The target is a bacterial AMMECR1 domain-containing protein, with this sequence: MKNNKITKLARQAIVKYISQGEQLKVNLAELPEILHKSAGVFVTIKKANKLRGCMGTFKPVQENAAEEIVSNAITAAENDPRFPALEKEELSEITVSVDLLSAAELVTEQAELDPGKYGVLVKGGHQSGLLLPDLSGINSVEEQLKVAKRKAGLTEEAVVEIYRFTVQRFSEDE

The starting antibody Fv, numbered sequentially along its heavy (H:) and light (L:) chains, is: VH: EVQLVESGGGLVQPGGSLRLSCAASGFTLLKYAIHWVRQAPGKGLEWVASINAGMVASYYADSVKGRFTISADTSKNTAYLQMNSLRAEDTAVYYCARFQGPRGRYLGYWGQGTLVTVSS VL: DIQMTQSPSSLSASVGDRVTITCRASQSISSRLAWYQQKPGKAPKLLIYSADKLQSGVPSRFSGSRSGTDFTLTISSLQPEDFATYYCQQYYMYPLTFGQGTKVEIK

Structure prediction before any mutation:
């Protein structure tokens, strides 16, 4: 929903920072209760249906999800290493989405995975790789784990701990 | 106080491996990325790799892709740079660094550096 | 990749002189440019960010400016402690890239 309070918070954080250089202050009383608890958050910015920035925290570092959204929205606009910082002139051309992540659960069998429903975190020693659920081109558990291991810098044969998680996605599109 | 301390440098033969550590204090690696920047003797600065442990994401310069792996142990607030298939041109002082703040990609905090020498 | 071309590669000046160092980006980088000072055996130290904003604790004799893709670091009155190599760095996009450096020597 374009006007949901969750994506509106993220957009307001981006606009305030890009236009004024200031961090938006959160008023929890005016926000949905889902944002009152801490959660991992990813904020995605698209422009012309293409990725323009995406940053987040898998383990929350803020007191609540609202503060996590504000922080990660600014970082997605400013500090995604794949892209230049967002410019003020782009603000009318972007769309914003917010993913709220569940706590991760250790997986003991691959049957507990489903790339449409679950994201994965793989850990091999100190190397970790994360893949969100429901990504285009990721249609099997084998491919999901292969990509996650590659992002971790691990071989396909590496023995890893596997965690699964869900996301609740809020999008301005549609 | 933000501090970054590198360790693990030394002399290694071409084709060898070495692991560098960057112990961070005064902030959490879950909130701020760590960057490795190197400087060959008498030469300029070159960005090598970055890790955002909170996002579970890593980025590499083309000159080191496939040979270097950046990682983090968030329980120890320490980043690592595993360097494999080392070449003479990898000889440098390696700095770990952090951006000044959550905004902007300029490096306000630097460690003292650790020397890696790749020589027969 | 964005190439940063820094000039001169070295210069000699006297205490009290006005020193100017230039850095040219191979494409537009907005004002996403930083300047660093590095003394022998030490890590770089941030002087200027956003092309013209002075980092806290840096003396006011340092200043930066931008004209299109050309950036200038100026030391208005060189002091003995300003012996160093100076680097520009673009932070518009990855890879983060640095100029080759300018070594400032006192006559």

All structures and binding effects described here come from computation, and none has been measured.

## H:G54L

With H:G54L, computed binding goes down sharply. H:Gly54, in CDR-H2, forms a hydrogen bond from its backbone to that of target Phe58. The leucine mutant cannot be placed on the target with confidence, so there are no new contacts to compare. Where two backbones come this close, a bulky side chain may simply have no room. The starting design remains the template, the best design so far and the one each new mutant is built on and compared with.

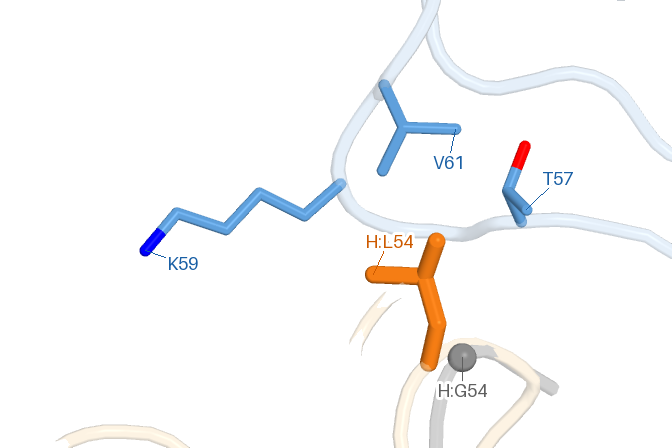
H:G54L near target Thr57, Lys59 and Val61, with the old side chain in gray, the new one in orange and target residues in blue. The close-ups each come from a single predicted structure, whose polar contacts are dashed; the description keeps to bonds found in a majority of the models.

## L:Y92S

The L:Y92S mutant is predicted to bind worse. In CDR-L3, the ring of L:Tyr92 rests against target Pro84. Serine gives up that contact and makes a backbone hydrogen bond with target Ala85, while H:Met55 gains a contact with target Gly56. Aromatic rings pair well with proline, and the new interactions apparently do not make up for losing this pairing. Tyrosine stays.

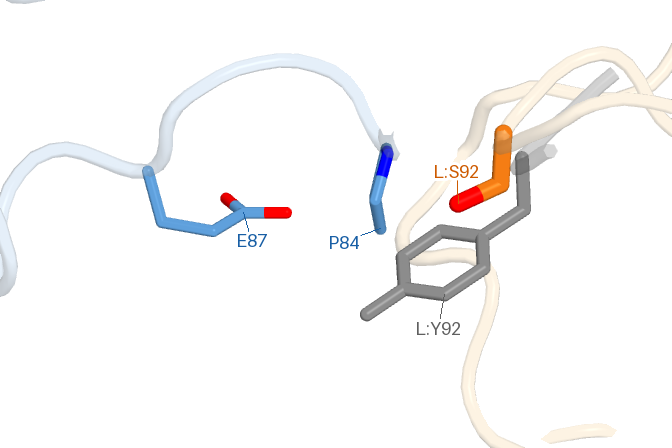
L:Y92S with target Pro84 and Glu87.

## H:G104D

H:G104D leaves predicted affinity about where it was. H:Gly104, in CDR-H3, uses its backbone to hydrogen-bond with target Glu78. Aspartate loses that bond and only grazes target Asn79, and H:Met55 again picks up target Gly56. The bond to Glu78 therefore looks dispensable, and a carboxylate finds no evident partner here. The template is unchanged.

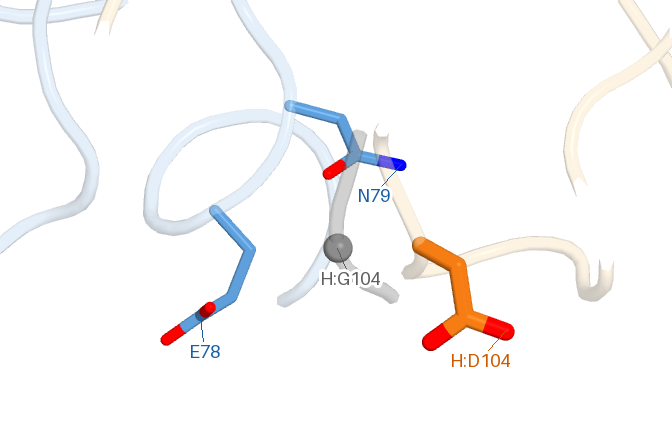
H:G104D with target Glu78 and Asn79.

## H:G54A

Computed binding holds steady with H:G54A. Alanine keeps the backbone hydrogen bond to target Phe58 and adds a contact with target Thr57. Elsewhere, H:Met55 reaches target Gly56 and H:Arg105 gains a hydrogen bond to target Asn79, but framework residue H:Ala72 loses its backbone bond to target His126. A methyl group seems to fit where leucine does not, though with no net benefit, and glycine is kept.

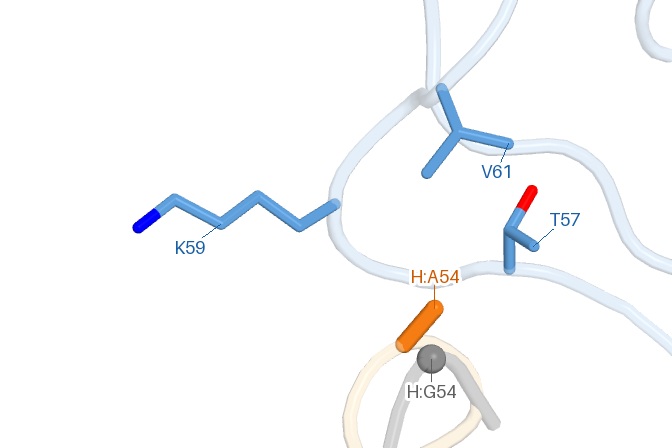
H:G54A with target Thr57, Lys59 and Val61.

## H:L30F

Predicted affinity decreases with H:L30F. H:Leu30, in CDR-H1, makes a hydrophobic contact with target Val61. Phenylalanine keeps it and also touches target Lys59, so the contacts alone do not explain the drop. The rigid ring may fit this loop less comfortably than leucine, which stays in the template.

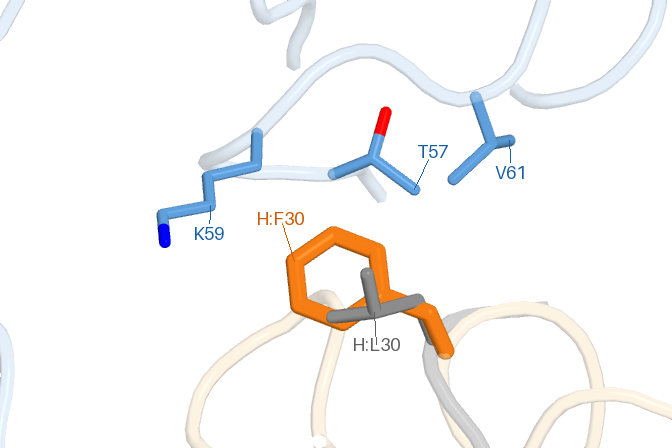
H:L30F with target Thr57, Lys59 and Val61.

## H:R103Y

H:R103Y increases predicted affinity. At this CDR-H3 position, arginine lies against target Tyr17 alone. Tyrosine keeps that contact, extends to target Gln23, Ser71 and Ile74, and hydrogen-bonds with Gln23 and Ser71. Its backbone also bonds to target Asn79. This largely helical patch mixes nonpolar surface with uncharged polar groups, which plausibly suits a ring tipped with a hydroxyl.

Other contacts shift too. H:Met55 leaves target Phe42 for Gly56, Thr57 and Thr75, H:Ser71 loses target Gln127, and H:Arg105 loses its bond to the backbone of target Asp80. The mutant becomes the new template.

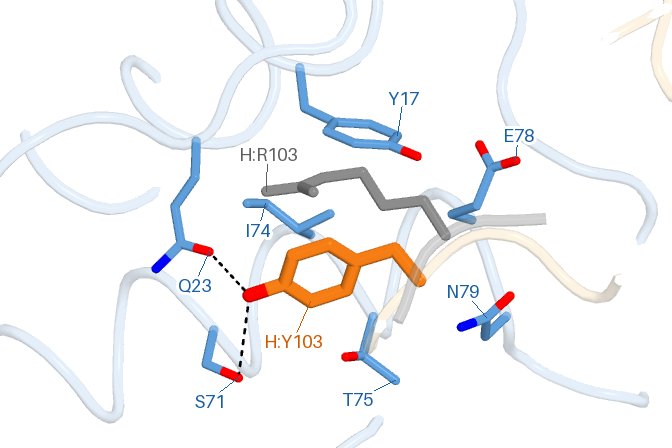
H:R103Y with target Tyr17, Gln23, Ser71, Ile74, Thr75, Glu78 and Asn79.

## L:S30T

L:S30T makes no appreciable difference to computed binding. L:Ser30, in CDR-L1, only brushes target Glu87, and threonine has no lasting contact with the target. Nearby, L:Arg32 loses its salt bridge to Glu87 at no apparent cost, which suggests that this charge pair contributes little. The mutation is not carried forward.

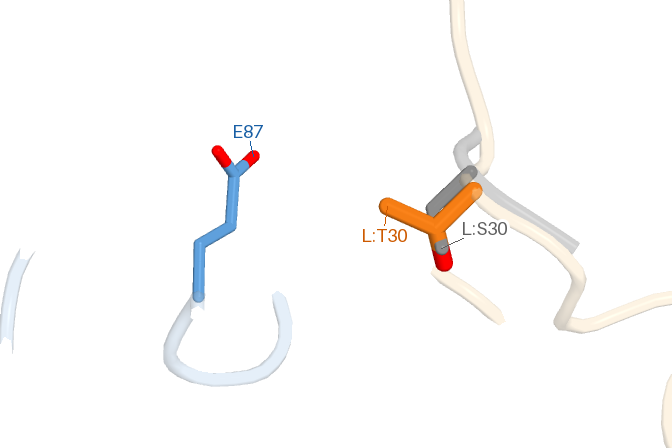
L:S30T with target Glu87.

## H:M55L

Computed binding goes down with H:M55L. In the template, H:Met55 of CDR-H2 lies along the target strand formed by Met55, Gly56 and Thr57, and also reaches target Thr75. Leucine keeps the strand contacts but loses Thr75. In CDR-H3, both the H:Tyr103 backbone and H:Arg105 lose hydrogen bonds to target Asn79. Leucine is branched and less adaptable than methionine, so it may sit awkwardly against the strand and disturb the fit farther away. The template keeps methionine.

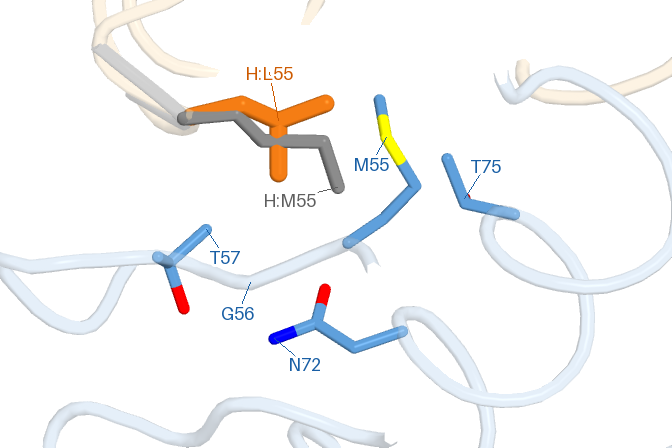
H:M55L with target Met55, Gly56, Thr57, Asn72 and Thr75.

## H:G104V

The H:G104V mutant is predicted to bind better. In the current template, H:Gly104 has only a glancing contact with target Tyr17. With valine, the backbone at this position hydrogen-bonds to target Asn79. H:Phe99 also comes against Asn79, and H:Tyr103 reaches target Thr75. Meanwhile, H:Met55 returns to target Phe42 and leaves Gly56, Thr57 and Thr75.

Because valine's own new contact runs through the backbone, its branched side chain may help by holding CDR-H3 in a favorable shape. Aspartate brought no such gain, although it was tested before H:Tyr103 was present. H:G104V joins H:R103Y in the template.

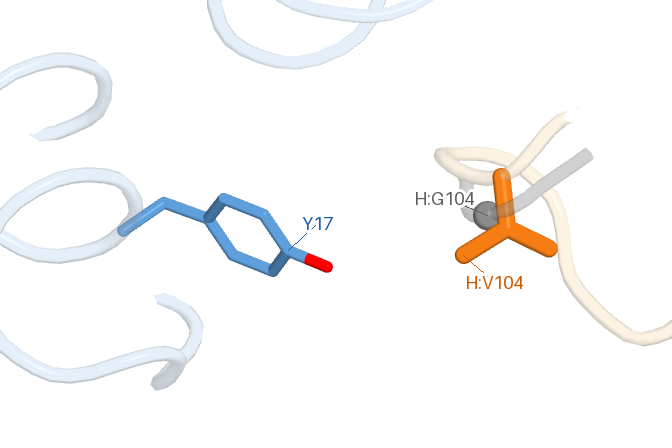
H:G104V with target Tyr17.

## H:Y59R

H:Y59R decreases predicted affinity. H:Tyr59, in CDR-H2, sits against target Pro81, and so does the arginine, leaving no lost contact to account for the result. A flexible, charged chain may cover proline less well than a flat ring, and nearby target Arg82 could repel it. Tyrosine is retained.

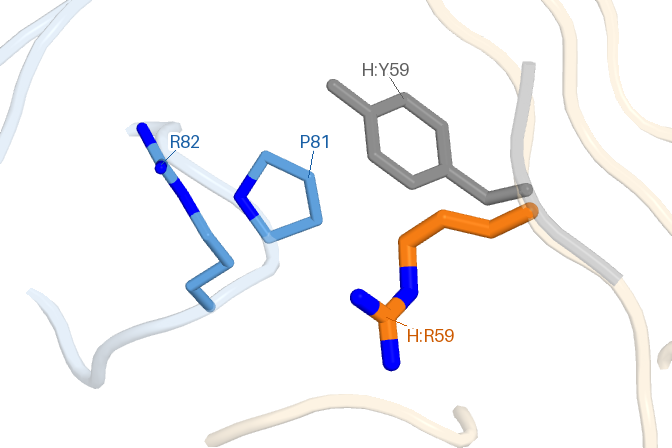
H:Y59R with target Pro81 and Arg82.

## H:M55A

With H:M55A, computed binding goes up. The methionine touches target Phe42 and Met55. Alanine gives up both contacts and instead forms a hydrogen bond between its backbone and that of target Gly56. A short side chain probably lets CDR-H2 settle closer to the target strand, an option that leucine would not offer. Pairing the backbones appears to be worth more here than the hydrophobic contacts it replaces. The mutation enters the template.

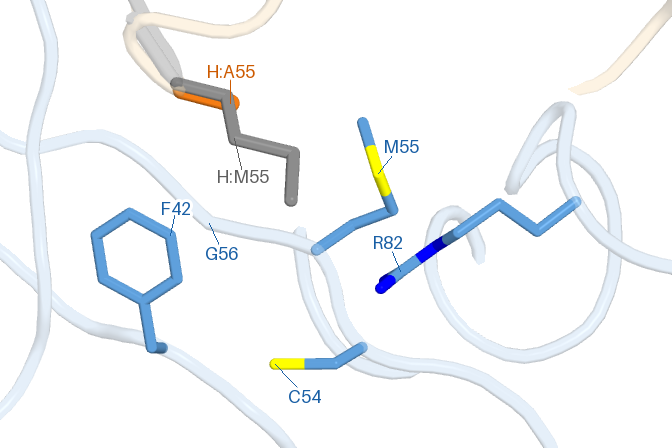
H:M55A with target Phe42, Cys54, Met55, Gly56 and Arg82.

## H:Q100L

Predicted affinity is essentially unchanged by H:Q100L. Although this position belongs to CDR-H3, neither glutamine nor leucine makes a persistent contact with the target. The added hydrophobic surface seems to have nothing on the target to cover, and glutamine stays.

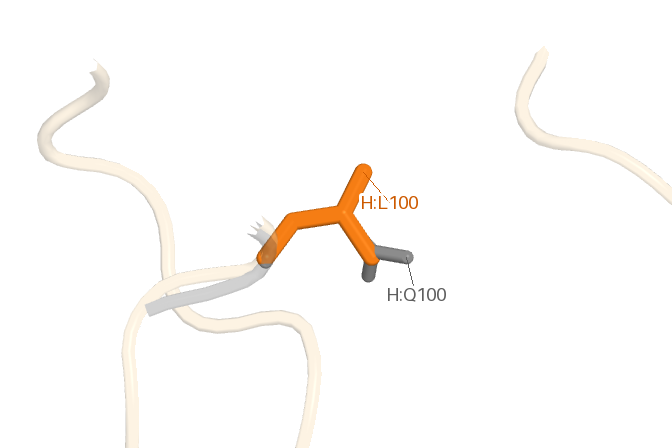
H:Q100L, with no target residue near enough to be drawn.

## H:Y59H

The H:Y59H mutant is predicted to bind about as well as the template. Histidine takes over tyrosine's contact with target Pro81. Taken with the arginine mutant, this suggests that the site favors a flat, largely uncharged ring and does not need the tyrosine hydroxyl. With no gain, the template keeps tyrosine.

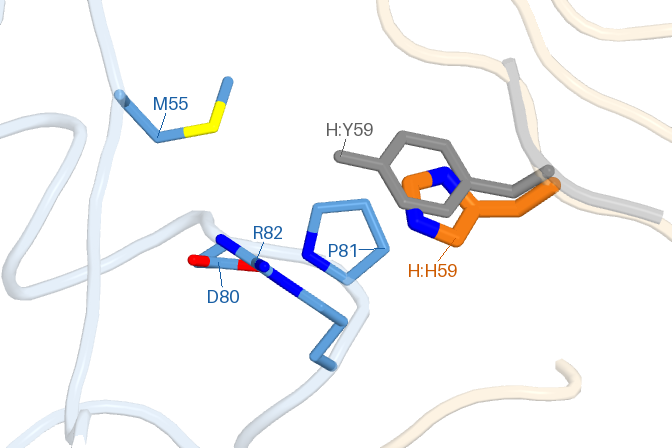
H:Y59H with target Met55, Asp80, Pro81 and Arg82.

## L:Y92H

Computed binding stays level with L:Y92H. Unlike serine, histidine preserves the contact with target Pro84, supporting the idea that a ring is what matters here. L:Arg32 switches its salt bridge from target Glu78 to Glu87, so either acidic partner may serve. This mutation is also left out of the template.

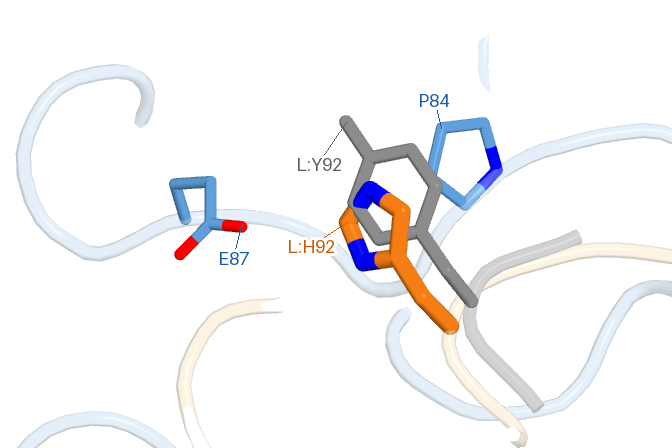
L:Y92H with target Pro84 and Glu87.

## H:G54P

H:G54P causes a large decrease in predicted affinity. Like alanine, proline touches target Thr57 and retains the backbone hydrogen bond with target Phe58. However, H:Ala55 loses its backbone bond to target Gly56, and H:Ala72 loses its own to target His126. The His126 bond also disappears in H:G54A without a net penalty, so the likelier cause is that proline's rigid ring distorts CDR-H2 and pulls the next residue away from the strand. Glycine remains.

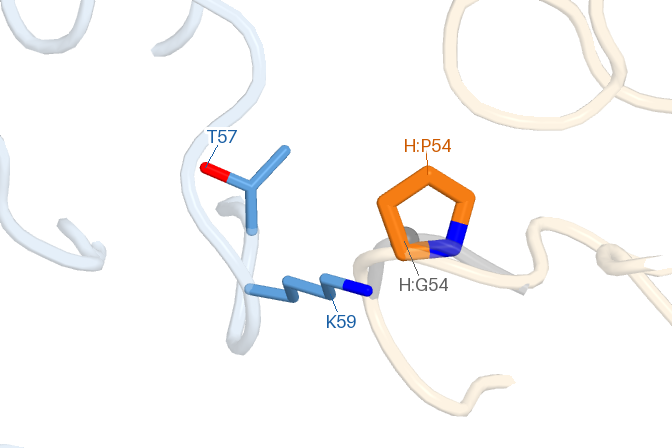
H:G54P with target Thr57 and Lys59.

## H:A55S

H:A55S has little effect on computed binding. Serine keeps alanine's backbone hydrogen bond with target Gly56 and adds a side-chain bond to the backbone of the same residue. The extra bond may only repay the cost of taking the hydroxyl out of water. Small size seems to matter more than polarity here, and the template keeps alanine.

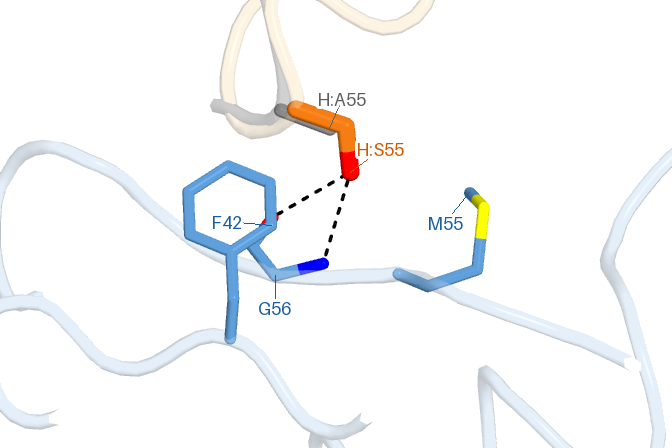
H:A55S with target Phe42, Met55 and Gly56.

## The resulting design

The best design overall is H:M55A+H:R103Y+H:G104V. It is predicted to bind far better than the starting antibody, and its interface is modelled with confidence.

Its sequence is: VH: EVQLVESGGGLVQPGGSLRLSCAASGFTLLKYAIHWVRQAPGKGLEWVASINAGAVASYYADSVKGRFTISADTSKNTAYLQMNSLRAEDTAVYYCARFQGPYVRYLGYWGQGTLVTVSS VL: DIQMTQSPSSLSASVGDRVTITCRASQSISSRLAWYQQKPGKAPKLLIYSADKLQSGVPSRFSGSRSGTDFTLTISSLQPEDFATYYCQQYYMYPLTFGQGTKVEIK

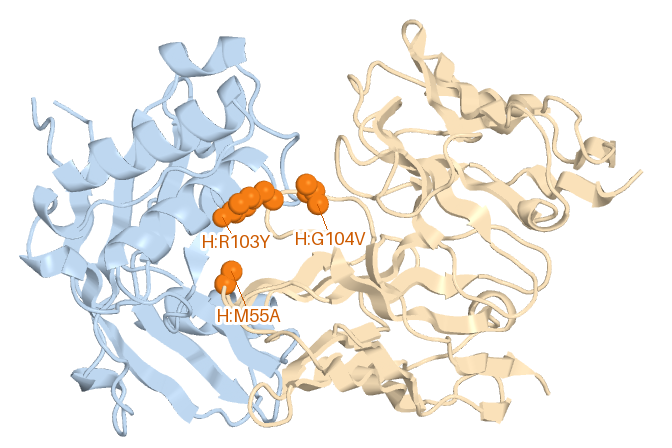
The whole final complex, with the target in pale blue, the binder in pale orange and the side chains that differ from the start as orange spheres.

## What this target wants

Along target Gly56 to Phe58, the predictions favor close backbone pairing with CDR-H2. That calls for small residues: glycine or alanine at H:54, and alanine or serine at H:55. Beside them, H:Val56 lies against target Leu121 and Ser128 to Leu130, and the heavy-chain framework meets target His126 and Gln127, though these binder positions were never varied.

In CDR-H3, the predictions favor tyrosine at H:103, offering a ring to target Tyr17 and Ile74 and hydrogen bonds to Gln23 and Ser71. Valine is preferred next to it at H:104. Target Asn79 is a hub for this loop, contacted by H:Phe99, the backbones of H:Pro102 and H:Val104, and H:Arg105. That untested arginine also bonds to the backbone of target Glu78, Asp80 and Phe83.

Target Pro81 and Pro84 appear best served by rings, with tyrosine or histidine acceptable at H:59 and L:92. H:Leu30 covers target Val61, and L:Arg32 supplies a salt bridge to target Glu78.

The predictions argue most strongly against leucine or proline at H:54. They also disfavor leucine or methionine at H:55, phenylalanine at H:30, arginine at H:59 and serine at L:92, while the mutations at H:100 and L:30, which have little or no contact with the target, bring no predicted gain.